The target was a DUF3617 domain-containing protein from Sphingomonas.

Target sequence: MRLLIALPLLLAAASPAGFTPGLWQVTSAPGTATLGGRSLGDLPYDAPATPGEVCLSAADAANGAWLARDLGPGCTLTSRKLVKGRIDLAGTCAPQAPGLARGTVRITGRWTTTSYDLRFTTRNPSENGVMGFTGTMSGKRIGACPV

Starting minibinder: MRRRHFLFFFFFLYFFFREFVALLVEKNGDDDLSDAEIREIRKMLEHLQQAYQDFREEAEESDGDEEFEKMAELLEEMMEIMREILERQ

The predicted pose of the binder on its target:
């Protein structure tokens, strides 16, 4: 008499983006702001590159949308390209203040399942020209999320 | 474990409002503002006040975030400049 051991189907939610869920240490640095191509100068204080932390869920790790979250509410990705070691994300952002039109965002850079180094660019048309903003983000998984 | 996920948004707002004020001052100098300009400044101030309130709520959850306090000071400065402009009308 043969015992058929039915192996349960592991319904593992594979992460198509390849980011590993867990606790990530992230560092952000502001770049430049422009209006109509003209630099708007620097912040009037030194902004230290102080690390922050993200508890990255499995659901969020499945796509790159969590990377746009630091750009503010109302950003939606419309194109997501995550290929070996490279990220290219593009999307739109709702107007964030009176006088700004709907903007675009692009996030590019390199990644592994446990790290990333990215540059982002936003562009919002206005009556006075295109408002542009750039910055960099880097991240590294450092362990499990706290309970 | 709240994060700094709106920090770049607040950098963007600071630069936008700073440029808005600079262009307004350049356009008008010491001249009186039109009714339309006054309404626009009040709208901008209302949005900035809401963003500042959102910052303060996030700062309470993050406790002692120095970069957040610096940005809050910049937003307070922008609000004060707009209030002073409105008070002179």
């Amino acid at each position: 008499m043969r015992l058929l051991i039915a192996l349960p189907l592991l319904l593992a939610a594979a992460s198509p983006a390849g980011f590993t869920p867990g606790l990530w240490q992230v560092t952000s640095a502001p770049g430049t702001a422009t209006l109509g191509g003209r630099s708007l100068g620097d912040l009037p204080y030194d902004a230290p590159a102080t690390p922050g932390e993200v508890c990255l869920s499995a659901a969020d790790a499945a796509n790159g949308a969590w990377l746009a979250r630091d750009l503010g509410p109302g950003c939606t990705l419309t194109s997501r390209k995550l290929v070996k070691g490279r990220i290219d994300l593009a999307g739109t952002c709702a107007p964030q203040a009176p006088g700004l039109a709907r903007g675009t965002v692009r996030i590019t850079g390199r990644w592994t399942t446990t790290s990333y180094d990215l540059r982002f660019t936003t562009r919002n048309p206005s009556e006075n020209g295109v408002m542009g903003f750039t910055g960099t983000m880097s991240g590294k998984r450092i362990g499990a999320c706290p309970v | 474990m709240r994060r700094r996920h709106f920090l770049f948004f607040f950098f963007f707002l600071y630069f936008f409002f700073r440029e808005f004020v600079a262009l307004l001052v350049e356009k008008n100098g010491d001249d009186d503002l039109s009714d339309a300009e006054i309404r626009e400044i009040r709208k901008m101030l209302e949005h900035l006040q809401q963003a500042y309130q959102d910052f303060r709520e996030e700062a309470e959850e993050s406790d002692g975030d120095e970069e957040f306090e610096k940005m809050a000071e910049l937003l307070e400065e922008m609000m004060e400049i707009m209030r002073e402009i409105l008070e002179r009308q």

All the structures and binding effects here came from computation, and none was measured.

The first variant was R3H, in the loop at the binder's start, where Arg3 only grazed the target's Glu53. The prediction left the binder about as potent as the starting design, which remained the baseline. His3 rested on target Val54, probably just trading one peripheral contact for another.

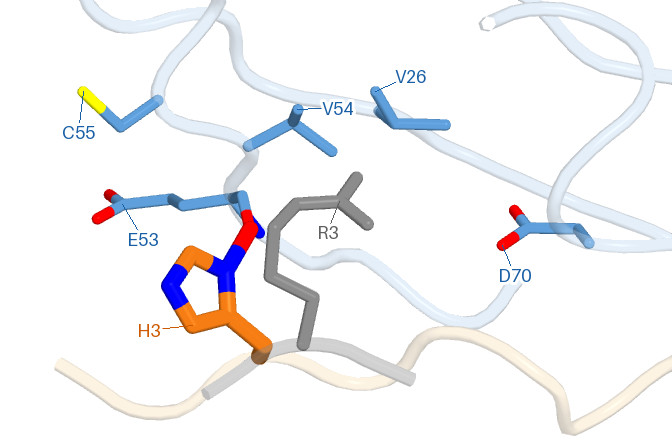
R3H near target Glu53 and Val54, with the old side chain gray, the new one orange and the target's residues blue. Here and below, any dashes link polar atoms that lie close in one sampled model; the text counts only contacts that most of the models share.

Next came F16Y in helix 1 and H47F in helix 2. Phe16 had lain against target Ala97 and Leu100, and His47 against Pro98. With both mutations, the binder appeared to bind more tightly in the model, and this became the baseline. Tyr16 kept its packing, reached target Met131 and hydrogen-bonded to the Pro98 backbone, while Phe47 covered Ala97 and Pro98. A largely nonpolar loop with available backbone groups plausibly suited both rings, though their contributions were not separated.

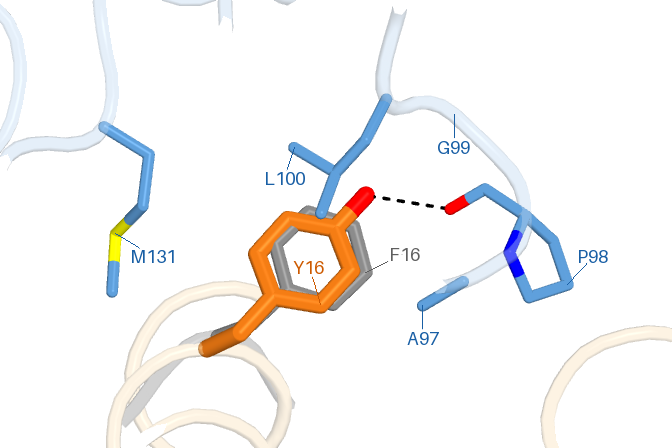
F16Y beside target Ala97, Pro98, Leu100 and Met131.

F17Y and E67P replaced helix 1's Phe17, which brushed target Ala97, and helix 3's Glu67, which hydrogen-bonded to target Thr50. They made for an essentially unchanged binder by prediction and were not kept. Pro67 sat against target Pro48. Tyr17 hydrogen-bonded to the target's Pro98 backbone, but the binder's Tyr16 gave up that bond and found Ser126 instead, so gains and losses may have cancelled.

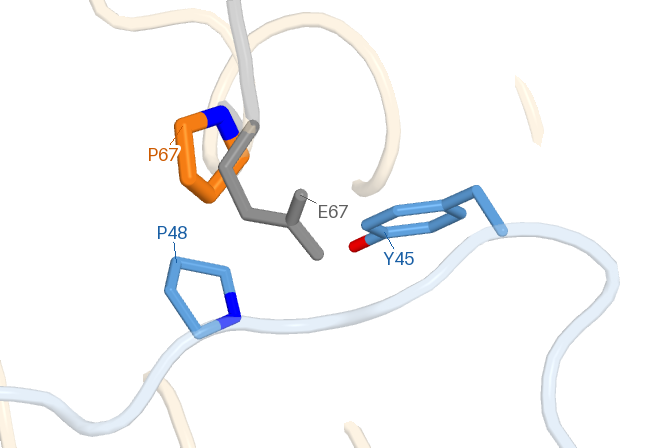
E67P near target Tyr45 and Pro48, with the old binder laid onto the new pose.

L13V in helix 1 was paired with K70R in helix 3. Leu13 had skimmed target Gln96 and Ala97, and Lys70 had leaned on target Tyr45. When these went in, predicted affinity fell, so the baseline stood. Val13 had no lasting contact, while Arg70 stayed on Tyr45. Valine's shorter reach and weaker helix preference could have mattered, but so could the arginine.

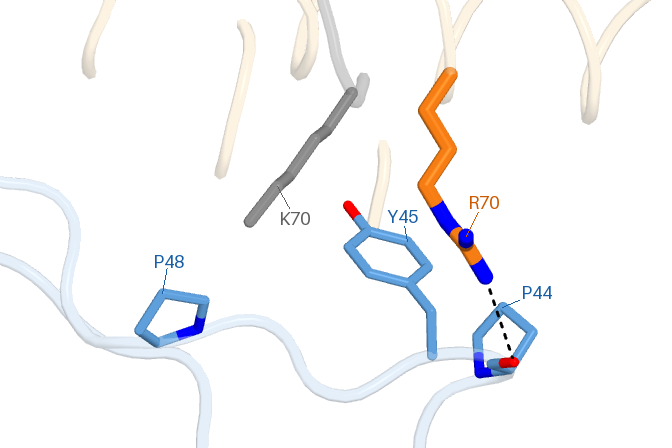
K70R beside target Pro44, Tyr45 and Pro48.

F6A and R18M both lay in helix 1, where Phe6 lightly touched target Asp70 and Arg18 hydrogen-bonded to the backbone of target Leu40 and Asp42. The pair was computed to be an affinity-reducing change and was dropped. Neither new residue held on to the target, and a new salt bridge from binder Arg2 to Asp70 did not compensate. Methionine cannot donate arginine's side-chain hydrogen bonds, which was one likely cost.

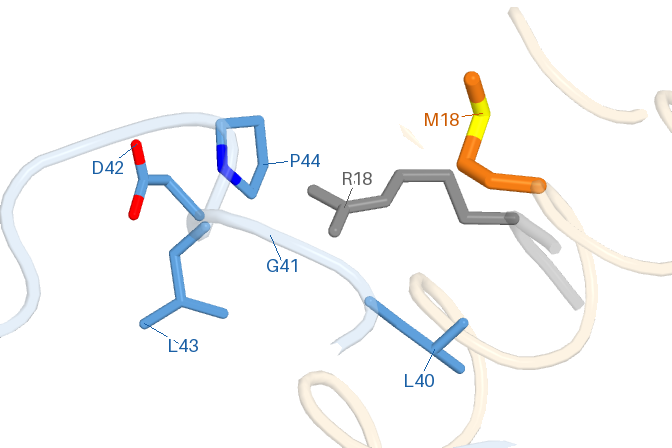
R18M alongside the target loop from Leu40 to Pro44.

F6T altered the same lightly engaged Phe6, together with M44F in helix 2, where Met44 rested on target Pro98. The model suggested a less potent binder than the baseline, which stayed. Thr6 made no persistent contact, and Phe44 still met Pro98. Both variants lacking Phe6 had now fared worse, hinting at a role for its ring, but each carried a second mutation.

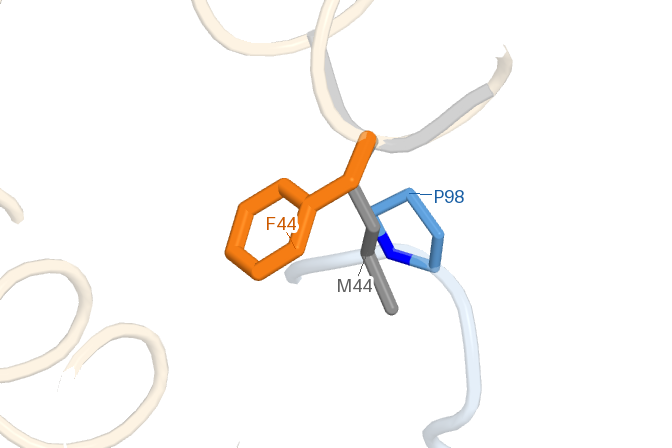
M44F next to target Pro98.

R3T was combined with E19L. Arg3 had no stable contact in this baseline, whereas helix 1's Glu19 lay against target Leu35 and Leu40 and formed a salt bridge with Arg38. With these mutations, the binder appeared to bind far less tightly in the model, and they were discarded. No reliable bound arrangement emerged. Leucine cannot pair with Arg38's charge, making E19L the likelier cause.

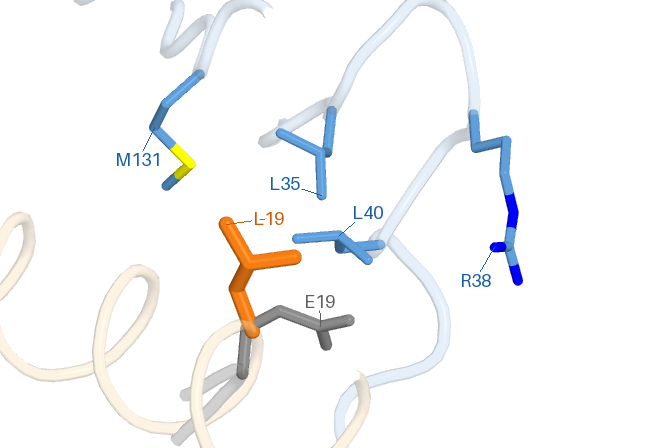
E19L with target Leu35, Arg38 and Leu40.

F8N and F15A replaced two rings on helix 1. Phe8 had spread across target Ser28, Ala29, Asp70, Leu71, Phe120, Phe133 and Met137, and Phe15 across Ala33, Leu40, Asp42, Leu43 and Phe133. Together they made for a worse predicted binder and were not adopted. Both smaller side chains reached the target only faintly, so lost packing at either site could have been responsible.

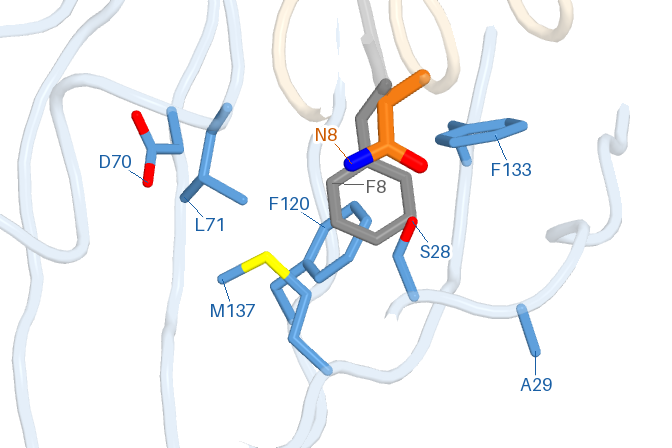
F8N among target Ser28, Asp70, Leu71, Phe120 and Phe133.

Y14R came with E19L, changing the helix 1 tyrosine that covered target Leu43 and Pro44 and the glutamate that paired with target Arg38. Once both were in, computed affinity fell sharply, and the baseline was retained. The model again could not place the binder with confidence. The shared E19L pointed toward the salt bridge, although putting a charge against Leu43 and Pro44 may also have hurt.

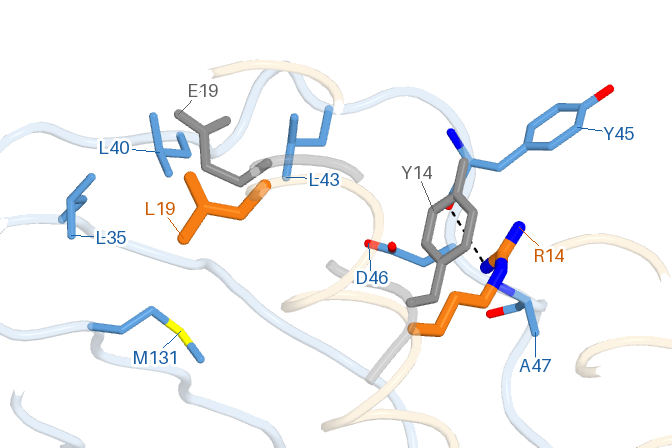
E19L and Y14R near target Leu35, Leu40, Leu43 and Tyr45.

F8N was then tried alone, removing the ring that spanned the target from Ser28 to Asp70 and Phe120. It was predicted to be an affinity-enhancing change and became the baseline. Asn8 hydrogen-bonded to target Ser28 and Asp70 while staying against Leu71 and Phe120. This partly polar site apparently suited a small amide better than a ring. The result also implicated F15A in the earlier pair's decline.

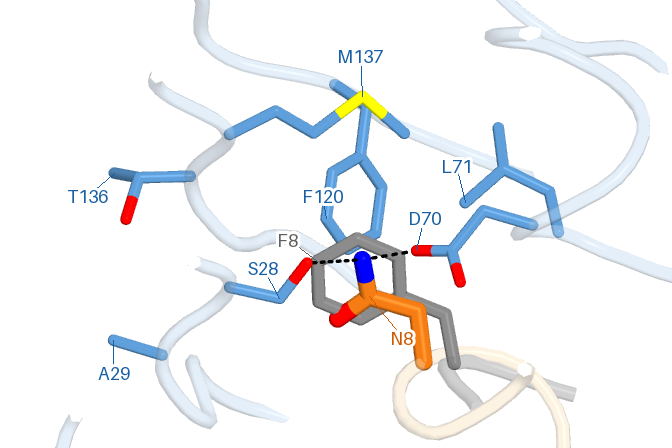
F8N with target Ser28, Asp70, Leu71 and Phe120.

F9E changed helix 1's Phe9, which lay over target Leu71, Gly72, Pro73 and Gln96 and shared a backbone hydrogen bond with Asp70. It rendered the binder less potent by prediction and was set aside. Glu9 kept no regular contact, and the binder's Asn8 lost Asp70 and Phe120. A carboxylate probably fitted poorly on this mostly uncharged surface, close to an aspartate.

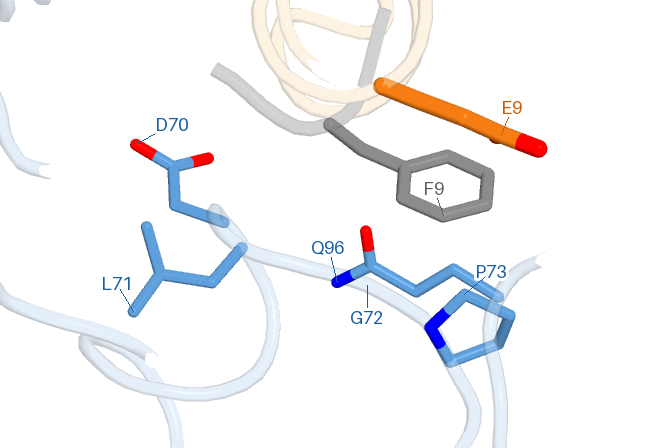
F9E beside target Asp70, Leu71, Gly72, Pro73 and Gln96.

E19V, on its own, replaced the glutamate that touched target Leu35 and Leu40 and bridged to Arg38. With it, the modelled binder appeared to bind much less tightly, so Glu19 stayed. Val19 still met both leucines, but the salt bridge vanished, the binder shifted, and its Asn8 lost its hydrogen bonds. Together with the leucine variants, this suggested that nonpolar packing here could not replace the charge pair that helped position helix 1.

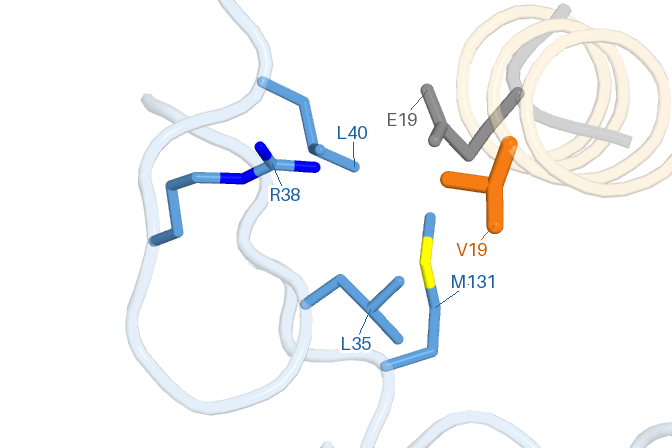
E19V with target Leu35, Arg38 and Leu40.

R4K was paired with M44F. Helix 1's Arg4 had only glancing contact with target Glu53 and Asp70, and Met44 sat on target Pro98. The computation made this a far worse binder, and it was not kept. No trustworthy complex was found, which those modest contacts did not explain. M44F had now appeared in two weaker variants, though never alone.

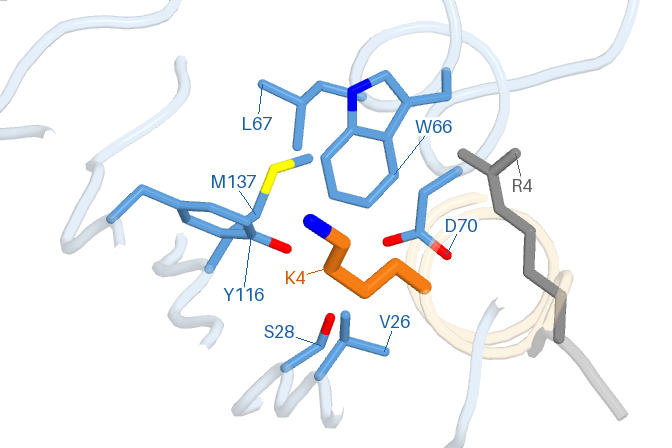
R4K near target Val26, Ser28 and Asp70, with the variant laid onto the earlier design's pose.

F47E and K70R changed the helix 2 ring lying on target Gln96, Ala97 and Pro98, and the helix 3 lysine on target Tyr45. When these were introduced, predicted affinity dropped steeply, leaving the baseline in place. The binder had no dependable placement. Swapping a ring for a charge against alanine and proline seemed the larger disturbance, but K70R was not ruled out.

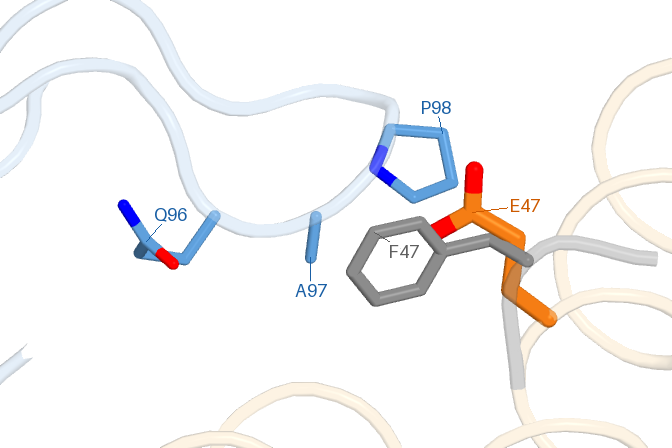
F47E beside target Gln96, Ala97 and Pro98.

N8L and F9N altered adjacent helix 1 residues. Asn8 had hydrogen-bonded to target Ser28 and Asp70, and Phe9 had covered the stretch from Leu71 to Pro73, plus Gln96. The variant was an affinity-reducing change in the model and was passed over. Leu8 touched Ser28 and Phe120 without hydrogen bonding, and Asn9 scarcely reached Gln96. The polar and nonpolar side chains had probably each landed at the less suitable site.

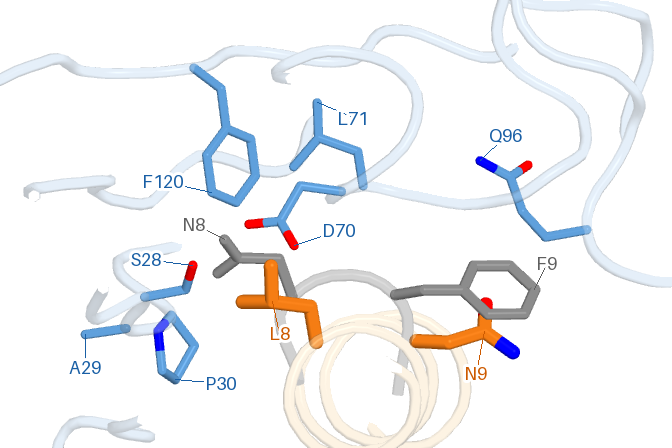
N8L and F9N near target Ser28, Asp70, Leu71, Gln96 and Phe120.

E67D shortened the helix 3 glutamate, which now rested on target Pro48. It was predicted to leave the binder less potent than the baseline and was rejected. Asp67 still touched Pro48, so the contacts offered little explanation. Aspartate's shorter reach with the same charge was one possibility.

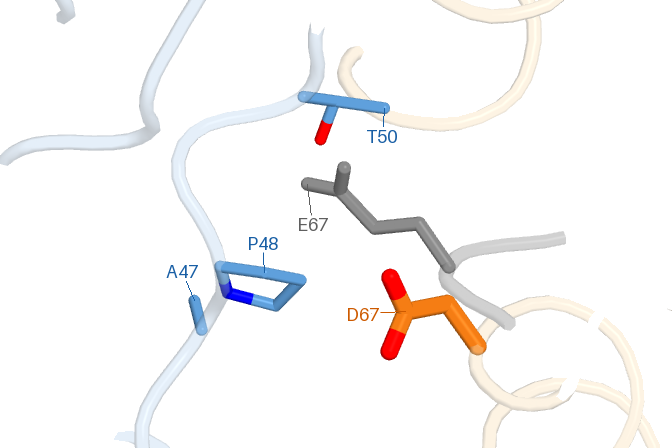
E67D near target Ala47, Pro48 and Thr50.

E67Q and M71V both sat in helix 3, where Glu67 met target Pro48 and Met71 just reached target Tyr45. With this pair, the binder appeared to bind far more tightly in the model, giving a new baseline. Gln67 kept Pro48 and hydrogen-bonded to its backbone and to Tyr45, while Val71 remained marginal. The binder's Asn8 moved from target Ser28 and Asp70 to the Ala29 backbone. Unlike a carboxylate, glutamine can donate hydrogen bonds, a plausible advantage, although M71V may have contributed.

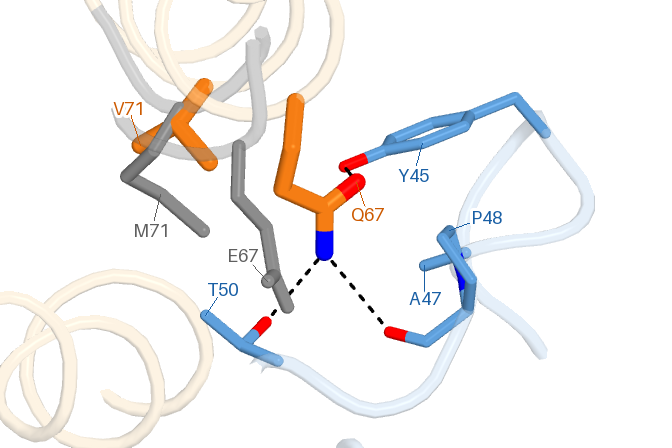
E67Q and M71V beside target Tyr45, Ala47, Pro48 and Thr50.

F9E and F11A removed two helix 1 rings, with Phe9 lying on target Leu71, Gly72 and Gln96, and Phe11 on Pro30 and Leu43. They made for a much worse predicted binder and were not carried forward. Glu9 only brushed target Pro73, Ala11 lost Pro30 while meeting Leu43, Phe133 and Tyr45, and the binder's Asn8 lost its bond to Ala29. F9E had already been unfavorable alone, and shrinking Phe11 may have compounded it.

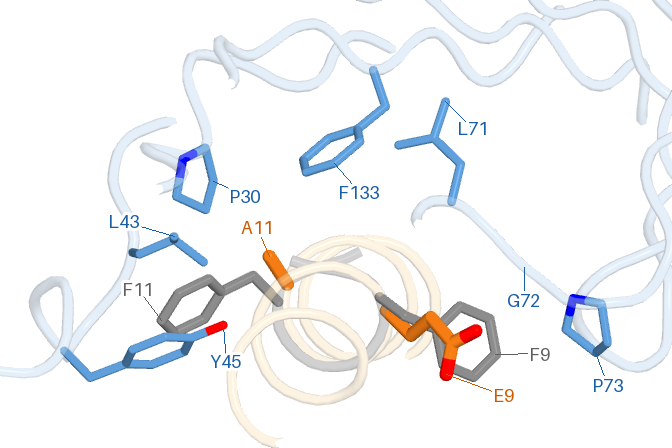
F11A and F9E near target Pro30, Leu43, Leu71, Gly72 and Pro73.

The best design overall carried F8N, F16Y, H47F, E67Q and M71V. It was predicted to bind far better than the start, with a confidently modelled interface.

Final sequence: MRRRHFLNFFFFLYFYFREFVALLVEKNGDDDLSDAEIREIRKMLEFLQQAYQDFREEAEESDGDEQFEKVAELLEEMMEIMREILERQ

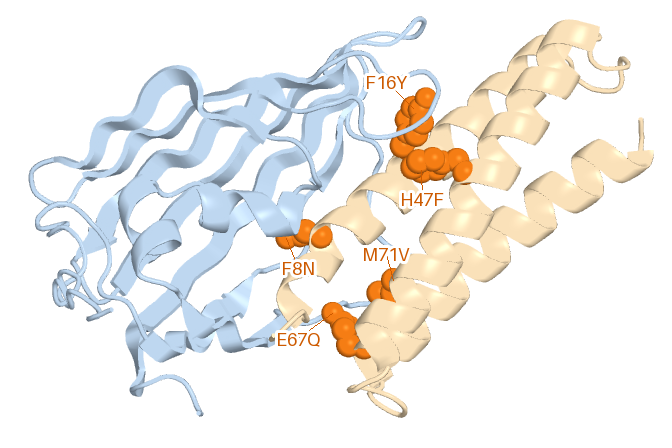
The final complex, with the target pale blue, the binder pale orange and side chains that differ from the start as orange spheres.

For this target, the predictions favored an aromatic face on helix 1 with a few well-placed polar groups. The clearest support was for binder Phe9 over target Leu71 and Gly72, Phe15 against Leu40, Leu43 and Phe133, and Glu19 paired with Arg38. Position 8 did best with a small hydrogen-bonding amide. Binder Phe11, Tyr14 and Arg18 looked worth keeping but were only changed in pairs, and Phe12 packed against target Leu100, Met131 and Phe133 without being tested.

Also on paired evidence, the predictions favored binder Tyr16 and Phe47 around the target's Pro98 loop, and Gln67, accompanied by Val71, at target Tyr45 and Pro48. They argued against leucine or valine at binder position 19, glutamate at 9, alanine at 15 and aspartate at 67, and less directly against an acid at 47.